# Substitutions in a nanobody against a bacterial CSD domain-containing protein

The target is a bacterial CSD domain-containing protein: MPPRAAGTVRWFDGSRGYGYIRSENGQEIFVHYTSIMGGGIQNLHEGDRVEFALEETVRGLQATQVVRLN

The starting nanobody, numbered sequentially along its chain, is: ELQLVESGGGLVQAGGSLTVSCAASGFTLSKYLAGWSRQAPGKERELVAMILTSGKTNYADTVEGRFTISRDNAKNTLYLQMNSLKPEDTAMYYCVALPPDDELGGGIGDDYWGQGTQVTVSG

Structure prediction before any mutation:
Amino acid sequence: MPPRAAGTVRWFDGSRGYGYIRSENGQEIFVHYTSIMGGGIQNLHEGDRVEFALEETVRGLQATQVVRLN
Amino acid sequence: ELQLVESGGGLVQAGGSLTVSCAASGFTLSKYLAGWSRQAPGKERELVAMILTSGKTNYADTVEGRFTISRDNAKNTLYLQMNSLKPEDTAMYYCVALPPDDELGGGIGDDYWGQGTQVTVSG
Repeated sequence: MPPRAAGTVRWFDGSRGYGYIRSENGQEIFVHYTSIMGGGIQNLHEGDRVEFALEETVRGLQATQVVRLN
Repeated sequence: ELQLVESGGGLVQAGGSLTVSCAASGFTLSKYLAGWSRQAPGKERELVAMILTSGKTNYADTVEGRFTISRDNAKNTLYLQMNSLKPEDTAMYYCVALPPDDELGGGIGDDYWGQGTQVTVSG
């Protein structure tokens, strides 16, 4: 399994289905609703605590297998 | 030239069905993440159904099992079949085309929105 990181949702646009997580080490990590565990269209909200795997893409770091902790 | 135009909204009784459609012009809809967002009075706009570029469909929990999104690539048109409508489904329904997965992240690419079509569920 890829290593897991933790962070807090900075913002999430529920009308578009994406946003950013600030990881515990201060990185800004992109998240798309398709990467949030639970199936279907899942939302996050500013301040939600999350655990996720990091994936490096041509566009930068993205969060995958995102689970809401709170 | 790039447009999304919704149609098919109206007044329907609770428990009824309605299909809304969205015609895209000036671009190929299947190259985008195509879907529907809605905004109820006094609420924020929310994404309710999406077709991914792979063809896979996703739904918000509040509509899963009742709504079906589909796309006719030959007509460049997106549909939302809404069954078992509830008063809570009353909203302005907006067609949206979002940048494909390989353009997501960092705010890259343009998204397109229609003007919306009103769905009102009474009863």

All structures and binding outcomes here are computed predictions, not experimental measurements.

## CDR3 and CDR2 beside target H32 and T34

The D101I substitution in the binder's CDR3 is predicted to greatly enhance affinity for the target. The aspartate has no stable partner, whereas the isoleucine lies against target H32 and its backbone hydrogen-bonds to target R59. A histidine ring offers a flat surface for packing, and a hydrocarbon can probably cover it more cheaply than a carboxylate, which must shed water to do so. This variant becomes the running best.

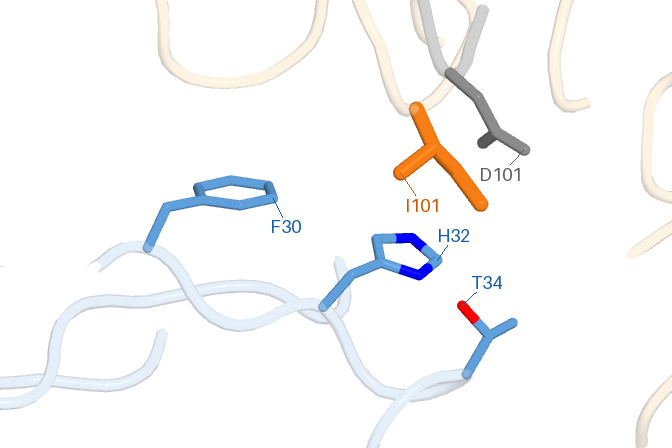
D101I is shown with the old side chain in gray, the new one in orange, and target F30, H32 and T34 in blue. In every panel, a dashed line is a polar contact in that particular model; the text follows the consensus of the predictions, so the two can differ.

For this binder, I101L hinders predicted binding. Leucine still meets target H32, but the backbone hydrogen bond to target R59 is gone. The two side chains are isomers, so the difference presumably lies in shape: isoleucine branches next to the backbone and may hold the loop in a more suitable position. I101 stays.

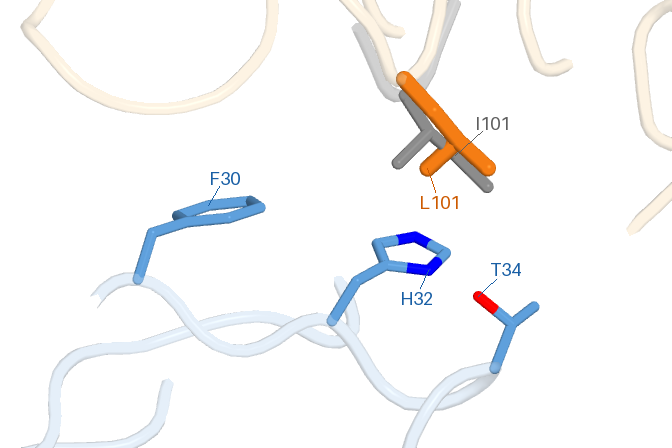
I101L is shown beside target F30, H32 and T34.

Introduced together, L52G in CDR2 and D102N in CDR3 are a large setback for predicted binding. In the running best, binder L52 rests on target T34 and binder D102 only grazes target R59. The variant cannot be placed reliably on the target, so there are no new contacts to inspect. Glycine removes a packing side chain and asparagine removes a negative charge near an arginine; either could matter, and neither is kept.

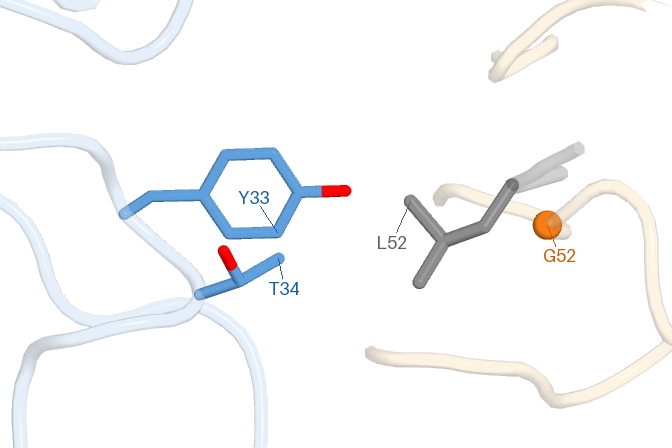
L52G is shown with target Y33 and T34.

## CDR3 along the target's aromatic strands

The L104W substitution reduces predicted affinity. Binder L104 contacts target Y18 and F30, with a backbone hydrogen bond to target R59, and tryptophan retains only the F30 contact. An aromatic surface might seem to invite another ring, but the rigid indole apparently cannot settle where leucine does. The leucine is retained.

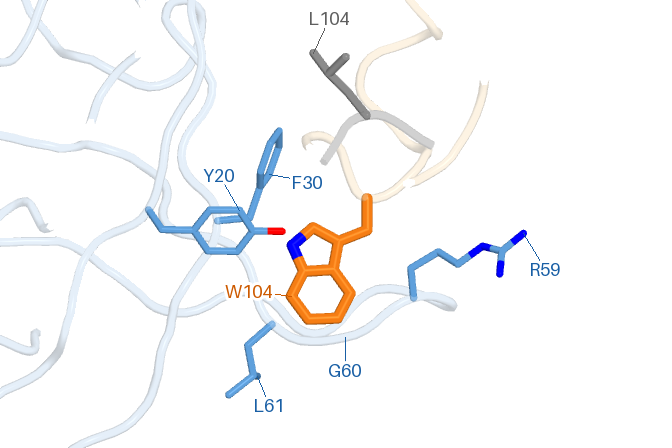
L104W is shown near target Y20, F30 and R59, with the old binder laid onto the new pose.

For this binder, G105W with D111W is predicted to hinder binding severely. Binder G105 lies at the fringe of target Y18, Y20 and R59, while binder D111 forms a salt bridge with target R16. With both tryptophans present, no trustworthy binding arrangement emerges. The pair removes a charge partner and adds considerable bulk to CDR3, and this variant cannot separate those effects. Both are dropped.

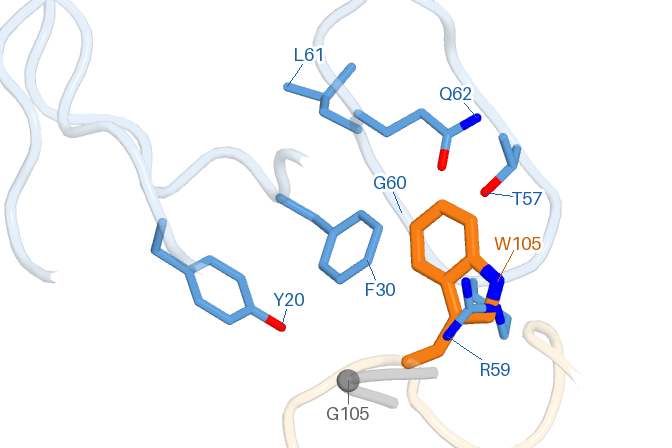
G105W is shown near target Y20, F30, R59 and Q62, with the variant laid onto the earlier design's pose.

## Around target Y33, R59 and R16

Introduced together, M50E in CDR2 and I108E in CDR3 are a large improvement for predicted binding. Methionine simply leans on target Y33; glutamate preserves that packing and adds a hydrogen bond to the tyrosine. Binder I108 has no persistent contact, but E108 forms a salt bridge with target R59. Each carboxylate thus finds a complementary partner, although their shares of the gain are unknown. Both are carried forward in the new running best.

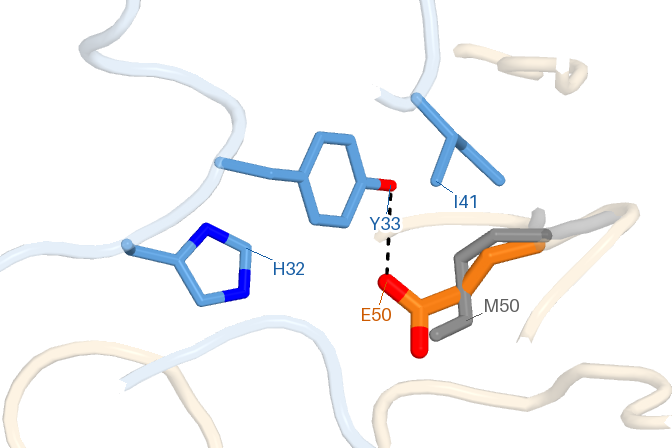
M50E is shown with target H32, Y33 and I41.

The I101T and D111W substitutions together sharply reduce predicted affinity. Beforehand, binder I101 covers target H32 and binder D111 pairs with target R16; afterwards, the complex is too uncertain to interpret. Threonine keeps the branching of isoleucine but is smaller and more polar, and tryptophan cannot supply the aspartate's charge. Both may contribute, and the running best is unchanged.

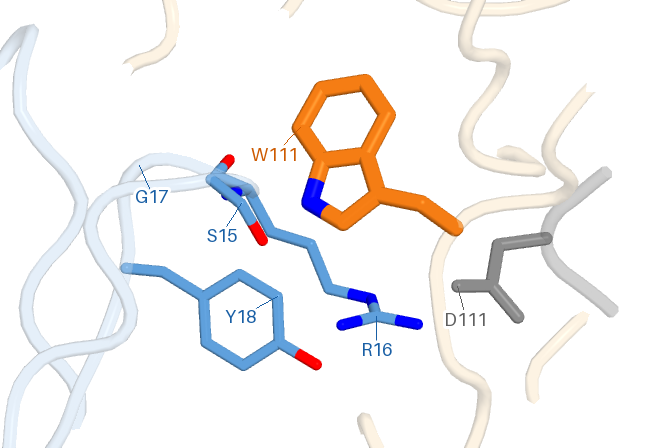
D111W is shown near target S15, R16 and Y18, with the variant laid onto the earlier design's pose.

## CDR1

For this binder, K31R is essentially binding-neutral in the prediction. Neither lysine nor arginine makes a lasting contact with the target from this position. Exchanging one positive side chain for another outside the contact surface gives the target little to respond to, and K31 stays.

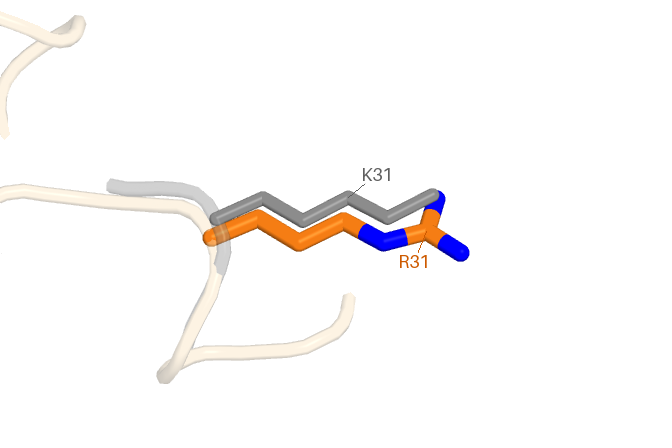
K31R is shown with no target residue close enough to be drawn.

## CDR3 from target R16 to Q62

Introduced into this binder, D111Y is a major setback for predicted binding. The aspartate that pairs with target R16 is removed, and the nanobody no longer has a well-defined position on the target. Here the substitution stands alone, so the loss can be assigned to position 111. Tyrosine can in principle stack against arginine, but this site seems to need the negative charge or the compactness of aspartate. That would also fit both variants containing D111W.

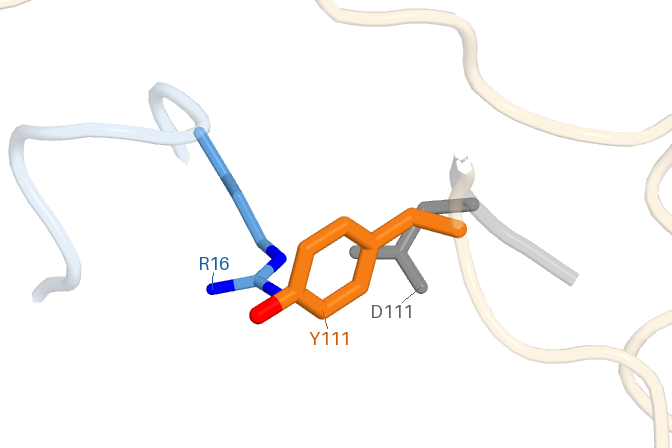
D111Y is shown beside target R16, with the variant laid onto the earlier design's pose.

The I101L and G105L substitutions together are about neutral with respect to predicted affinity. Binder L101 keeps the contact with target H32. At position 105, the glycine's backbone hydrogen bond to target Y20 gives way to leucine packing against target F30, R59, G60 and Q62, and binder D102 also gains a salt bridge to target R59. Since I101L alone is unfavorable in an earlier background, a gain and a loss may be cancelling. Neither substitution is adopted.

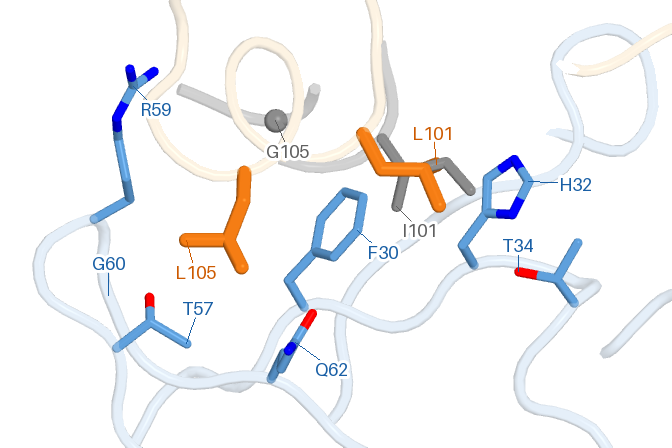
G105L and I101L are shown near target F30, H32, R59 and Q62, with the old binder laid onto the new pose.

For this binder, L98K with E108Y strongly hinders predicted binding. In the running best, binder L98 lies along target R16 and binder E108 pairs with target R59. The variant yields no dependable model of the complex. Lysine would put a positive charge beside one arginine, while tyrosine would withdraw a negative charge from the other. Both are plausible causes, and L98 and E108 remain.

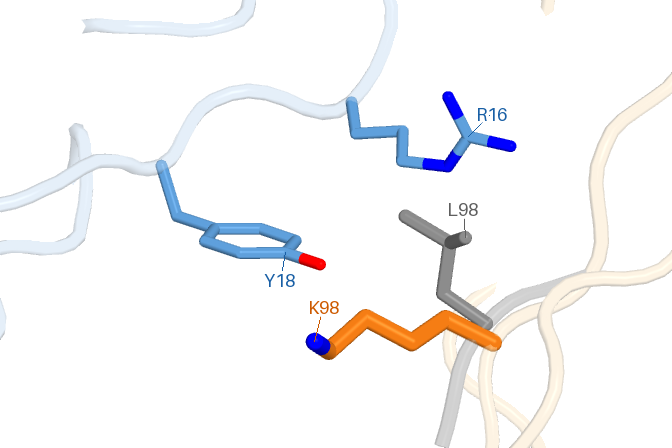
L98K is shown near target R16 and Y18, with the variant laid onto the earlier design's pose.

Introduced together, G105H and G106S are a roughly neutral change for predicted binding. Histidine keeps the backbone hydrogen bond to target Y20, sits against target F30, R59, G60 and Q62, and hydrogen-bonds to the backbone of target L61. Serine, like the glycine before it, only brushes target R59. Elsewhere, binder I101 gains contact with target F30, while binder D102 loses a backbone hydrogen bond to target R59. The contacts do not explain why this fuller interface brings no benefit. The running best stands.

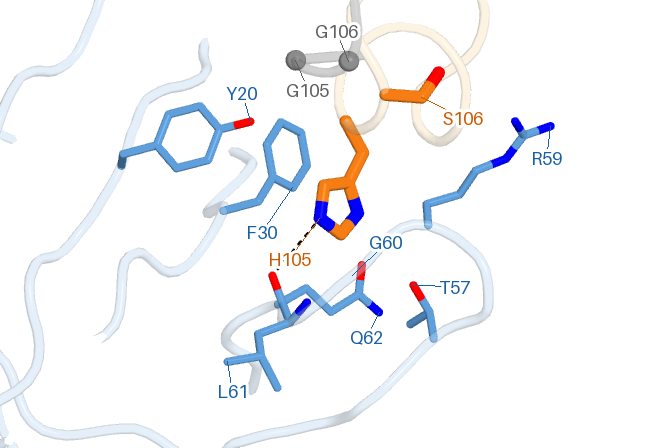
G105H and G106S are shown with target Y20, F30, R59, L61 and Q62.

## CDR2 and the base of CDR3

The Y59F substitution in the binder's CDR2 is approximately neutral with respect to predicted affinity. With either residue, the contact is a hydrogen bond between the binder's backbone and that of target I41. The tyrosine hydroxyl plays no part in that bond, which probably explains why it is dispensable. Binder Y59 is kept.

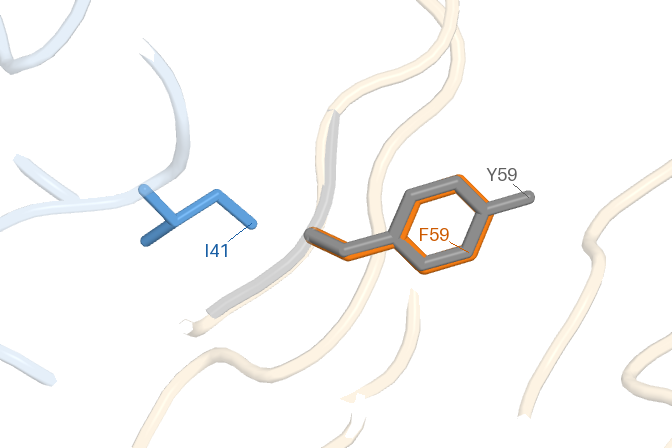
Binder Y59F is shown beside target I41.

For this binder, L52N with L98F is predicted to hinder binding greatly. Asparagine gives up the leucine's contact with target T34, while phenylalanine still lies against target R16. The disturbance also reaches other residues: binder R45 loses its packing with target S15, and binder N58 its hydrogen bond to target Y33. This suggests a shift in how the nanobody sits, though either substitution could be responsible. Neither is carried forward.

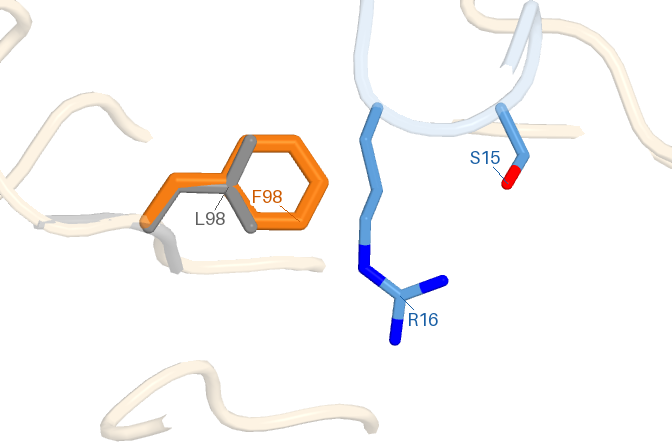
L98F is shown with target S15 and R16.

## CDR3 around target F30

Introduced into this binder, G105I is an improvement for predicted binding. Isoleucine fits against target F30, R59, G60 and Q62, at the cost of the backbone hydrogen bonds from binder G105 to target Y20 and from binder D102 to target R59. Burying this surface probably outweighs those losses. Leucine and histidine reach the same patch without a net gain, but each comes with a second substitution, so the comparison is imperfect. This variant becomes the running best.

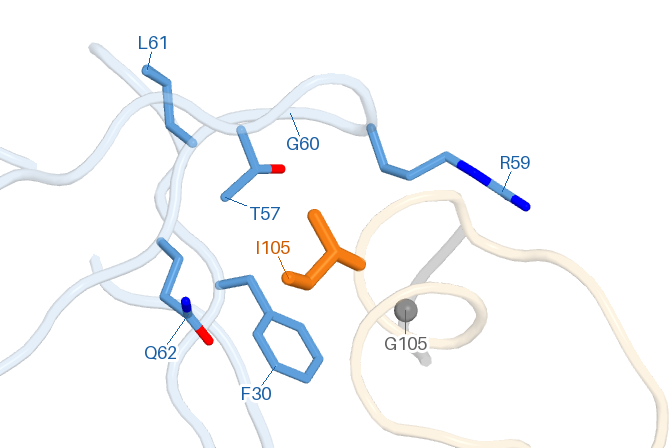
G105I is shown near target F30, R59, G60 and Q62, with the old binder laid onto the new pose.

The I101V and D111I substitutions together greatly reduce predicted affinity. In the running best, binder I101 spans target F30 and H32 and binder D111 holds target R16; the variant has no credible docked arrangement. Valine shortens the packing side chain, and isoleucine cannot form the salt bridge. The D111Y result makes position 111 the likelier cause, although valine is not tested alone. Both are discarded.

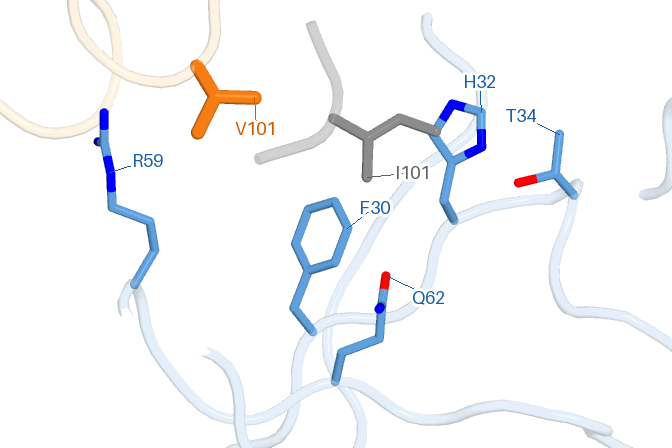
I101V is shown near target F30, H32 and T34, with the variant laid onto the earlier design's pose.

## The interface as a whole

The best design overall carries M50E, D101I, G105I and I108E, and is predicted to bind far better than the start, with a confidently modelled interface. Its sequence is: ELQLVESGGGLVQAGGSLTVSCAASGFTLSKYLAGWSRQAPGKERELVAEILTSGKTNYADTVEGRFTISRDNAKNTLYLQMNSLKPEDTAMYYCVALPPIDELIGGEGDDYWGQGTQVTVSG

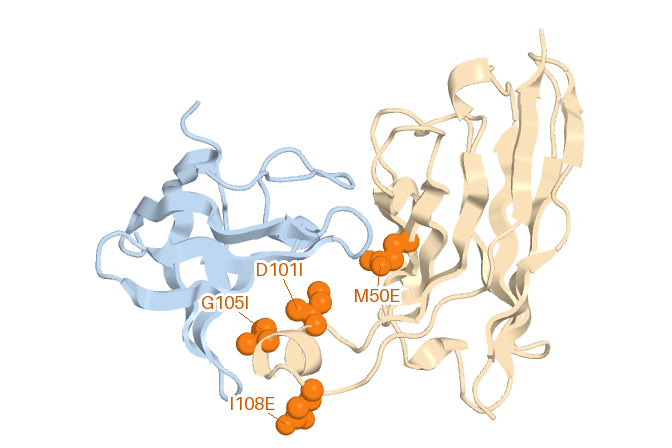
The whole final complex is shown with the target in pale blue, the binder in pale orange, and the side chains that differ from the start as orange spheres.

The predictions favor acidic partners for the target's interface arginines. The clearest case is binder D111 opposite target R16, with nonpolar L98 alongside. Binder E108 opposite target R59 and binder E50 at target Y33 are favored as a pair.

Over target Y18, F30 and H32, they favor medium-sized aliphatic side chains in CDR3: I101, L104 and I105. Shape appears to matter along with hydrophobicity, since isoleucine outperforms leucine at 101 and leucine outperforms tryptophan at 104.

The rest of the modelled interface comes from CDR2 and the framework. Binder L52 meets target T34, binder N58 hydrogen-bonds to target Y33, and binder position 59 works through its backbone, accepting tyrosine or phenylalanine. Framework residues S37, R45, L47 and W113 surround the target's G14 to R16 loop, though their preferences are untested.

Above all, the predictions argue against trading binder D111 for an aromatic or hydrophobic residue. On the weaker evidence of paired substitutions, they also discourage glycine or asparagine at 52 and lysine or phenylalanine at 98. They favor a binder that matches the target's arginines with carboxylates and covers the aromatic surface with well-fitting hydrocarbon.